User: A methionine in a loop of the target, a cytochrome c domain-containing protein from Spirosoma, sits where several loops of an antibody Fv's light chain meet. What do substitutions around this site do?

Target: MKPLFIGLILVNLVTMSCRKNDDIGVGPYTTTIACGALNPAQNLPWLRSLIDQFNADIVRAATYKGETYIDLYAYHWSCMGCHIYRCDGSSVDMSQLPTADREEITSRLWSQEPYVLYKRSL

Starting Fv: VH: QVQLQQSGPELVRPGVSVKISCKGSGYTITDFAIHWVKQSHAESLEWIGVIDFKNGEANYNQKFKDKATMTVDISSSTAYLELARLTSEDSAIYYCARVDAETLQMAYWGQGTLVTVSS VL: DIVMTQTPKFLLVSAGDKVTITCKASQSVVFLLTWYQQKPGQSPKLLIYYASTRHTGVPDRFTGSGYGTDFTFTISTVQAEDLAVYFCQQPLSEPNTFGGGTKVEIK

Here is the predicted structure of the unmutated complex.
């Protein structure tokens, strides 16, 4: 409980101190909830890692048939539906879903009133 | 205001390369990418690809992967498109474009660069 | 690649006429469909995104509708300054693809 917990904190602090801009832990999205996490862009380790890896600009969530889907978007991508994940961090191959499921998931993720988990400050 | 200023027209012979430029101003260059679009005829637009200003990573339409090379220079706020081994089929207007953060669509376009390949 | 089939290729109309342009996608793009206007000698201009949302400053006479594979762009009362080529575009998947364009001319 004691030494391992301290080691995890030090690793996280080193990782956090290497971040430059767009601190995910601040801003209007700190009260969002998805995948069982408060502020999931900060507190869901696989999601935070993907945001950093891709330099993602916007993260959205939608629920369909009891499952939550996470979409990452970056201004440097030309694809609005190519980076979709489940809550366990596994990617979704939208081409293998039934057409009706693919359409509804996409429609909810890109709705006019989306559930935004993170948007990079400009 | 966001502006994209492209280099002037190019008249070139077949077989050579041309490098055209797109200078961005009025925004933080590293926050966005530059898209390149080819217009061969008045009714023919083709997406060439997109390049991230921050890290220089590019995604190409496979159709253009052996023809086009995109690069960026952060210090000059300029994106470049190089077209190799030009033929008459490369004669076109080439646009750079940037997405708008509110609409997420290409709302800002350069004025276009005419490339004419003739013998 | 998602093929965007745009019809008609050409319209010759009178000022005040209604213009209707159709765009059909080879597979569903849901509502992720964009319309551009390109006036002679100019760059493309964003008019409508998400099938039906007008970009800031776009007049009410320009409307869009559709979902899935079938989309419609309408100019309710065409004006002389609407002489242009109009393009649809899908931003859902790479490569982004455009319709073949519709040239609108005013008598």
């Amino acid at each position: 409980m004691k030494p391992l917990f301290i080691g995890l904190i030090l690793v996280n602090l080193v990782t956090m101190s290497c971040r430059k801009n767009d601190d995910i832990g601040v801003g209007p999205y700190t009260t969002t909830i998805a995948c069982g996490a408060l502020n999931p862009a900060q507190n869901l380790p696989w999601l935070r890692s993907l945001i950093d890896q891709f330099n993602a600009d916007i993260v959205r969530a939608a629920t369909y048939k009891g499952e939550t889907y996470i979409d990452l978007y970056a201004y440097h991508w030309s694809c609005m539906g190519c980076h979709i994940y489940r809550c366990d961090g596994s990617s979704v191959d939208m081409s293998q879903l039934p057409t009706a499921d693919r359409e509804e998931i996409t429609s909810r993720l890109w709705s006019q009133e989306p559930y935004v988990l993170y948007k990079r400050s400009l | 205001q966001v502006q994209l200023q492209q280099s002037g027209p190019e008249l070139v012979r077949p077989g050579v390369s041309v490098k055209i430029s797109c200078k961005g101003s009025g925004y933080t260059i590293t926050d966005f990418a530059i898209h390149w679009v080819k217009q061969s005829h008045a009714e023919s637009l083709e997406w060439i690809g997109v390049i991230d200003f921050k890290n220089g990573e590019a995604n190409y339409n496979q159709k253009f992967k052996d023809k086009a090379t995109m690069t960026v220079d952060i210090s000059s706020s300029t994106a470049y498109l190089e077209l190799a081994r030009l033929t008459s089929e490369d004669s076109a207007i080439y646009y750079c474009a940037r997405v708008d953060a509110e609409t997420l669509q290409m709302a800002y376009w350069g004025q276009g660069t005419l490339v004419t390949v003739s013998s | 690649d998602i093929v965007m089939t745009q019809t008609p290729k050409f319209l010759l109309v009178s000022a005040g006429d209604k213009v209707t342009i159709t765009c059909k996608a080879s597979q569903s793009v849901v509502f992720l469909l964009t319309w551009y206007q390109q006036k002679p000698g100019q760059s493309p201009k964003l008019l409508i995104y998400y099938a039906s949302t007008r970009h800031t400053g776009v007049p009410d006479r320009f409307t869009g509708s559709g979902y899935g594979t079938d989309f419609t762009f309408t100019i309710s009362t065409v004006q002389a300054e609407d002489l242009a080529v109009y393009f649809c575009q899908q931003p859902l998947s790479e490569p982004n693809t455009f319709g073949g364009g519709t040239k609108v001319e005013i008598k």

Model: That is Met80. Numbering runs sequentially along each chain, and residues without a VH or VL label are the target's. All structures and binding effects here are computed, not measured, and may be mistaken.

User: What happens with VH Asp31 to Gly plus VH Phe32 to Tyr?

Model: In CDR-H1, VH Asp31 forms a salt bridge and backbone hydrogen bond with Arg120 and touches Leu122, while VH Phe32 rests against Tyr75 and Leu122. The candidate ranks worse than the start. The glycine only grazes Tyr75, and the tyrosine keeps Tyr75 but not Leu122. Losing the charge pair is a plausible cause, though either substitution could contribute.

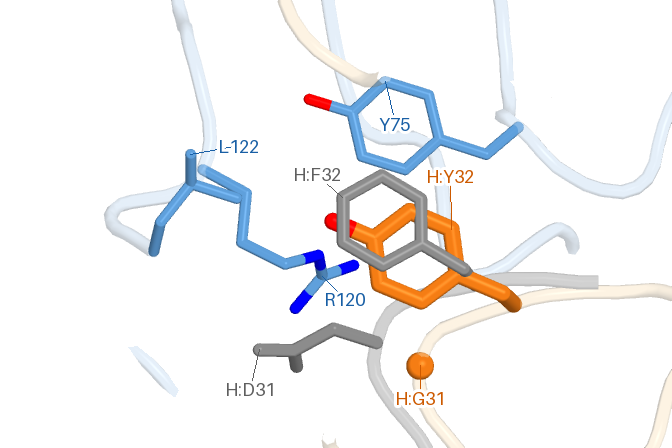
VH Asp31 to Gly and VH Phe32 to Tyr near Tyr75, Arg120 and Leu122, with old side chains gray, new ones orange and target residues blue. Throughout, dashed lines are the polar contacts of just the one model drawn; the description keeps to bonds found in a majority of the models.

User: And VH Phe32 to Tyr with VL Ser28 to His?

Model: VH Phe32 lies against Tyr75 and Leu122, and VL Ser28 in CDR-L1 hydrogen-bonds to Glu103. Predicted affinity decreases. The histidine touches Glu103 without that bond, and both VH Asp31 and the new tyrosine lose Leu122. Either loss may matter.

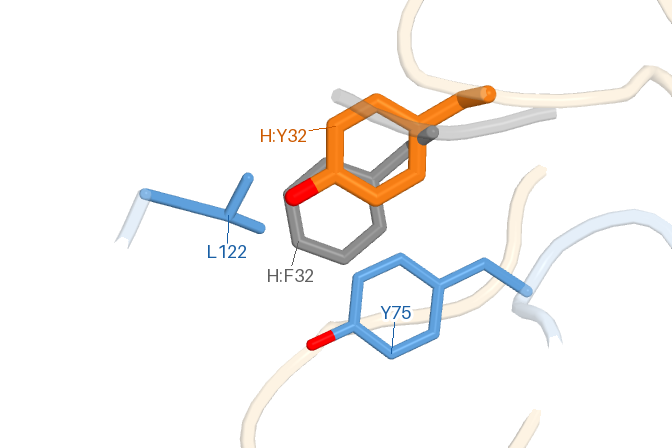
VH Phe32 to Tyr, with Tyr75 and Leu122.

User: What about VH Leu104 to Trp with VL Glu94 to Asn?

Model: VH Leu104 in CDR-H3 nestles among Ile58, Tyr73, Tyr75 and Trp110. VL Glu94 in CDR-L3 hydrogen-bonds to Ser78 and touches Cys79. The pair is predicted to impair binding. The tryptophan keeps the leucine's partners and adds Asp57, but the shorter asparagine hardly reaches Ser78 or Cys79. The lost hydrogen bond or the added bulk could be responsible.

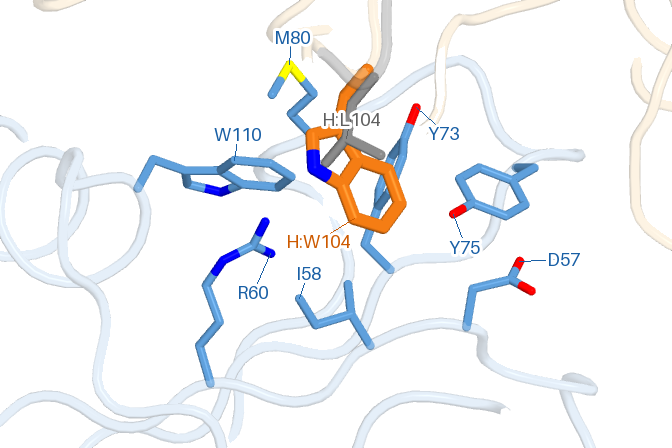
VH Leu104 to Trp, with Ile58, Tyr73, Tyr75 and Trp110.

User: How does VL Thr53 to Asn fare?

Model: This CDR-L2 threonine just brushes Gln112. The candidate ranks about the same. Asparagine is equally peripheral, so there is probably little to gain or lose.

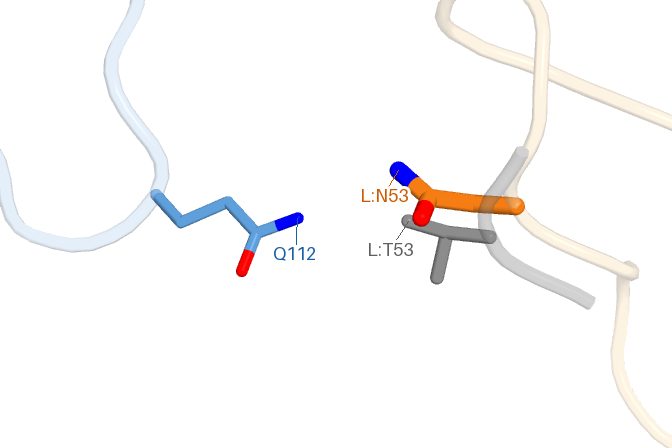
VL Thr53 to Asn beside Gln112.

User: What of VH Val99 to Trp with VL Leu92 to Val?

Model: VH Val99 in CDR-H3 contacts Tyr75, and VL Leu92 in CDR-L3 makes backbone-to-backbone hydrogen bonds with Met80 and Gly81. Predicted affinity decreases sharply. The complex cannot be modelled reliably, leaving no new contacts to interpret. Tryptophan might crowd Tyr75, or the beta-branched valine might disturb the backbone pairing, but both are conjecture.

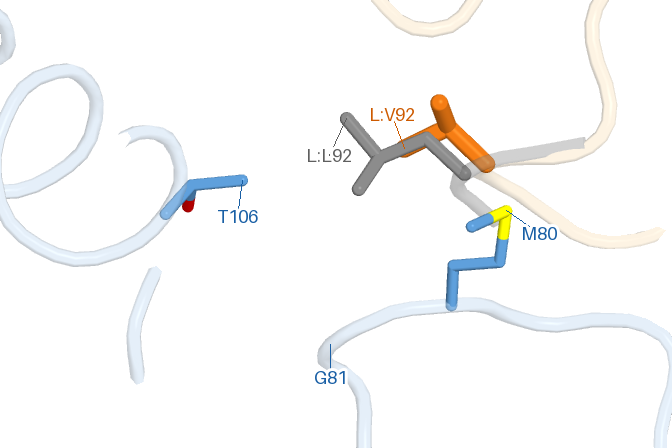
VL Leu92 to Val, with Met80, Gly81 and Thr106.

User: And VL Asn96 to Asp?

Model: VL Asn96 in CDR-L3 touches Ser78 and hydrogen-bonds to its backbone. Predicted affinity is essentially unchanged. Aspartate, which lacks the amide donor, keeps the contact without the bond, suggesting that this bond contributes little.

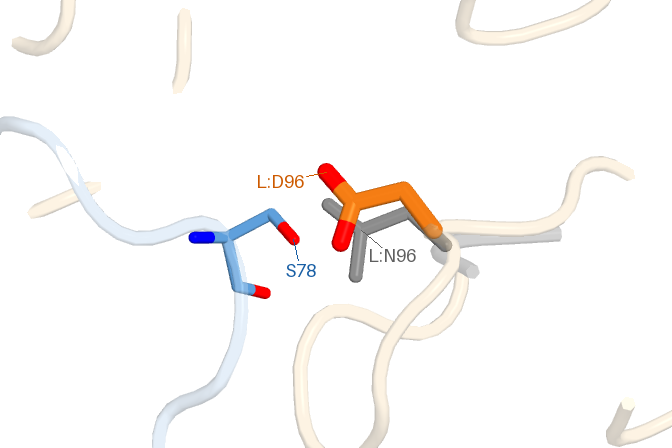
VL Asn96 to Asp beside Ser78.

User: What does VL Phe31 to Tyr do?

Model: This CDR-L1 ring leans on Ser107 and Trp110 in a target helix. The ranking holds about level. Tyrosine retains both, reaches Ser111 and hydrogen-bonds to the Ser107 backbone. The new bond may only repay the cost of taking the hydroxyl out of water.

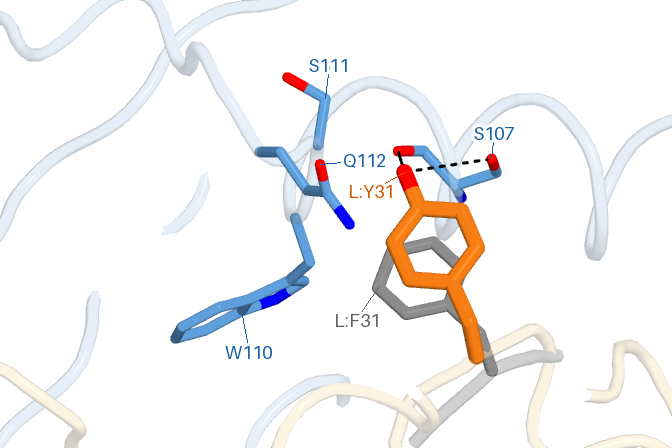
VL Phe31 to Tyr, with Ser107, Trp110 and Ser111.

User: How about VH Lys54 to Tyr?

Model: The CDR-H2 lysine makes only glancing contact with Asn55. This substitution is predicted to improve binding, and the candidate becomes the running best. Tyrosine lies against Arg19 and Lys20 and hydrogen-bonds to the backbone of Cys18, Arg19 and Lys20, while VH Asp52 gains a hydrogen bond to His76. A neutral ring with a hydroxyl probably suits this basic loop better than another positive charge.

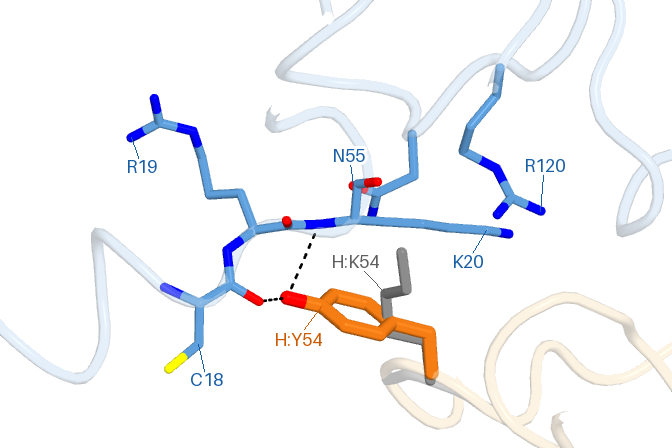
VH Lys54 to Tyr, with Cys18, Arg19, Lys20 and Asn55.

User: On that background, what about VH Thr30 to Ser with VL Leu92 to Trp?

Model: VH Thr30 in CDR-H1 skims Lys20, and VL Leu92 pairs with the Met80 and Gly81 backbone. The candidate ranks worse than the running best. Serine stays marginal, while tryptophan preserves the pairing and spreads over Met80, Gly81, Met94 and Thr106. VL Tyr67 gains Glu103, and VL Val30 loses Ser107. These mostly added contacts do not explain the decline.

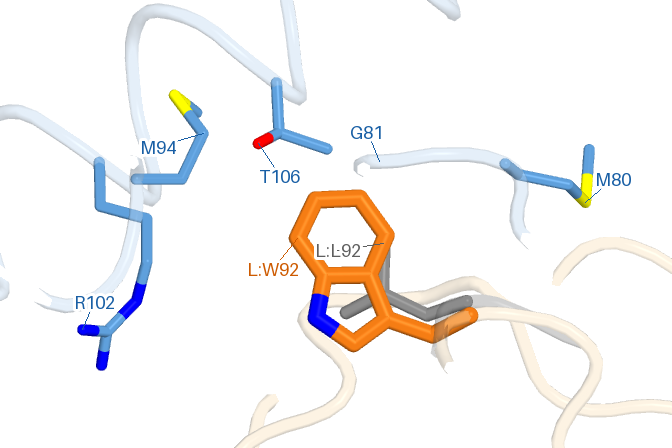
VL Leu92 to Trp, with Met80, Gly81, Met94 and Thr106.

User: And VH Asp31 to Trp?

Model: The aspartate touches Arg120 and Leu122, holding the arginine through a salt bridge and backbone hydrogen bond. Predicted affinity decreases. Tryptophan touches both residues but makes neither bond, and VH Tyr54 slips off Lys20. With this substitution isolated, the likely lesson is that Arg120 prefers a negative partner to a large ring.

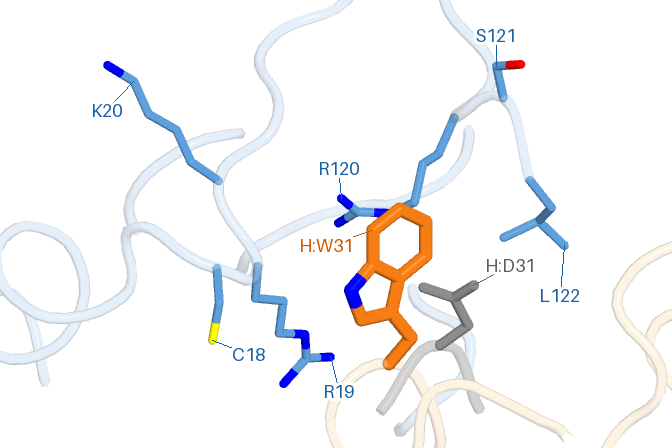
VH Asp31 to Trp, with Lys20, Arg120 and Leu122.

User: What happens with VH Thr28 to Asn plus VL Leu92 to Tyr?

Model: VH Thr28 in CDR-H1 has no lasting target contact, and VL Leu92 bonds to Met80 and Gly81 through its backbone. The candidate ranks better and takes over as the running best. The asparagine also stays clear of the target. The tyrosine keeps the pairing, covers Gly81 and hydrogen-bonds to Arg102. VH Leu104 gains Met80, and framework VL Tyr67 touches Glu103 and bonds to Ser107. Reaching Arg102, a bond tryptophan does not make, may help, though neither substitution is tested alone.

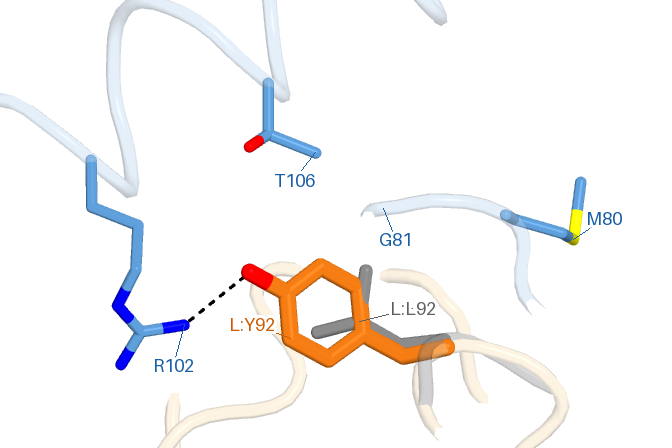
VL Leu92 to Tyr, with Met80, Gly81 and Arg102.

User: From there, what about VH Ala33 to Gly with VL Thr53 to Asn?

Model: VH Ala33 in CDR-H1 contacts His76, and VL Thr53 is at the fringe by Gln112. Predicted affinity increases, making this the running best. The glycine forms a backbone-to-backbone hydrogen bond with Tyr75, while the asparagine remains peripheral. VL Tyr92 settles against Arg102, although VH Phe32 loses Leu122 and VL Glu94 sits less snugly on Ser78. Since the VL substitution alone is neutral on the starting design, glycine is the likelier contributor, perhaps because removing the methyl lets the backbones approach.

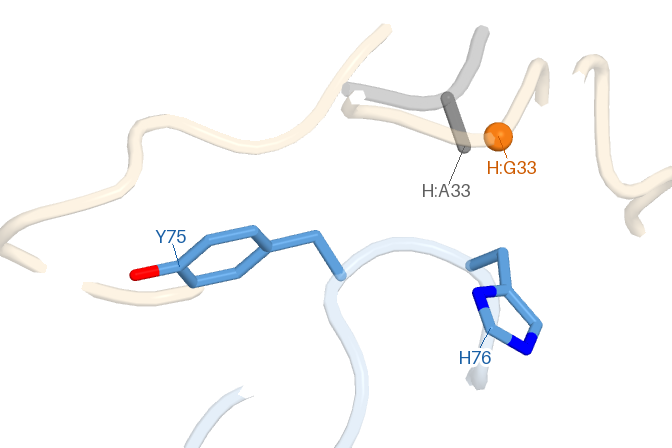
VH Ala33 to Gly, with Tyr75 and His76.

User: How does VH Asp31 to Gly fare with VL Phe31 to Tyr?

Model: VH Asp31 pairs with Arg120 and touches Leu122, while VL Phe31 rests on Ser107 and Trp110. The candidate ranks far worse. Glycine only skirts Asp57, Tyr75 and Arg120. Tyrosine adds hydrogen bonds to the backbone of Ser107, Trp110 and Ser111, but VL Tyr67 loses Glu103 and VL Tyr92 loses its packing against Arg102. Because the tyrosine alone is neutral on the starting design, the missing salt bridge is the main suspect.

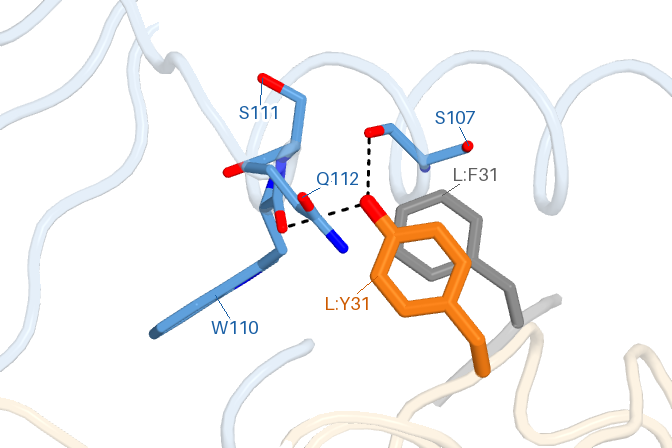
VL Phe31 to Tyr, with Ser107, Trp110 and Ser111.

User: And VH Phe32 to Glu with VH Leu104 to Phe?

Model: VH Phe32 contacts Tyr75, and VH Leu104 sits among Ile58, Tyr73, Tyr75, Met80 and Trp110. Together the substitutions are predicted to impair binding severely. Glutamate still touches Tyr75, and phenylalanine keeps the leucine's partners except Met80. The backbone bonds from VH Gly33 to Tyr75 and VH Thr30 to Lys20 disappear. A charge beside Tyr75, a rigid ring in the hydrophobic patch, or both may displace CDR-H1.

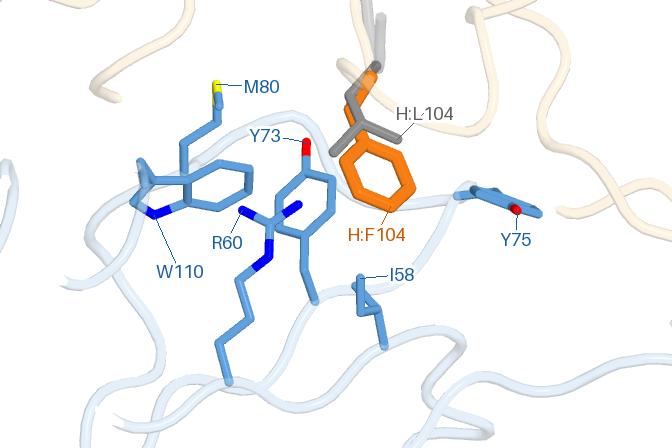
VH Leu104 to Phe, with Ile58, Tyr73, Tyr75, Met80 and Trp110.

User: Which design is best overall?

Model: The one carrying VH Thr28 to Asn, VH Ala33 to Gly, VH Lys54 to Tyr, VL Thr53 to Asn and VL Leu92 to Tyr. It ranks far better than the start, with a confidently predicted interface.

Final Fv: VH: QVQLQQSGPELVRPGVSVKISCKGSGYNITDFGIHWVKQSHAESLEWIGVIDFYNGEANYNQKFKDKATMTVDISSSTAYLELARLTSEDSAIYYCARVDAETLQMAYWGQGTLVTVSS VL: DIVMTQTPKFLLVSAGDKVTITCKASQSVVFLLTWYQQKPGQSPKLLIYYASNRHTGVPDRFTGSGYGTDFTFTISTVQAEDLAVYFCQQPYSEPNTFGGGTKVEIK

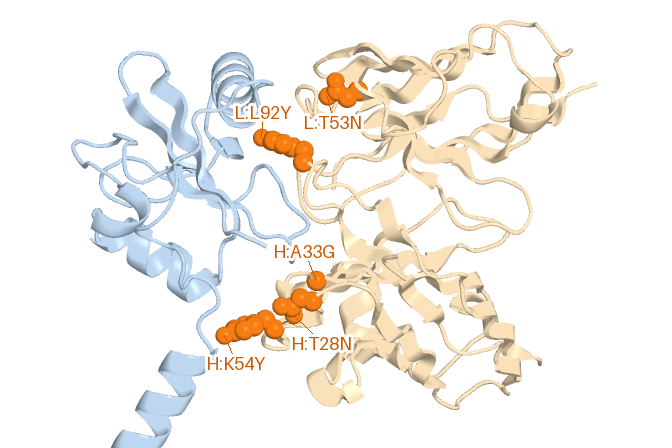
The whole final complex, with the target pale blue, the binder pale orange and side chains that differ from the start as orange spheres.

User: What does this target want from a binder?

Model: The predictions favor a close fit along the loop from Tyr75 to Gly81, with backbone hydrogen bonds from VH Gly33, VL Pro91 and VL Tyr92. Around it, they favor an acid at VH 31 for Arg120, tyrosine at VH 54 for the basic loop at Lys20, and tyrosine at VL 92 for Arg102. VH Phe32 and VH Val99 against Tyr75, and VH Leu104 in the hydrophobic patch, are best kept, as are the hydrogen-bonding VL Ser28 and VL Glu94, though evidence for these comes from paired substitutions. VL 31, 53 and 96 tolerate the conservative swaps tried.

The clearest thing to avoid is removing the VH 31 acid. Candidates with aromatics at VH 99 or 104, tryptophan or valine at VL 92, or tyrosine or glutamate at VH 32 also rank worse, with the blame unresolved. Extra contact alone does not ensure higher predicted affinity.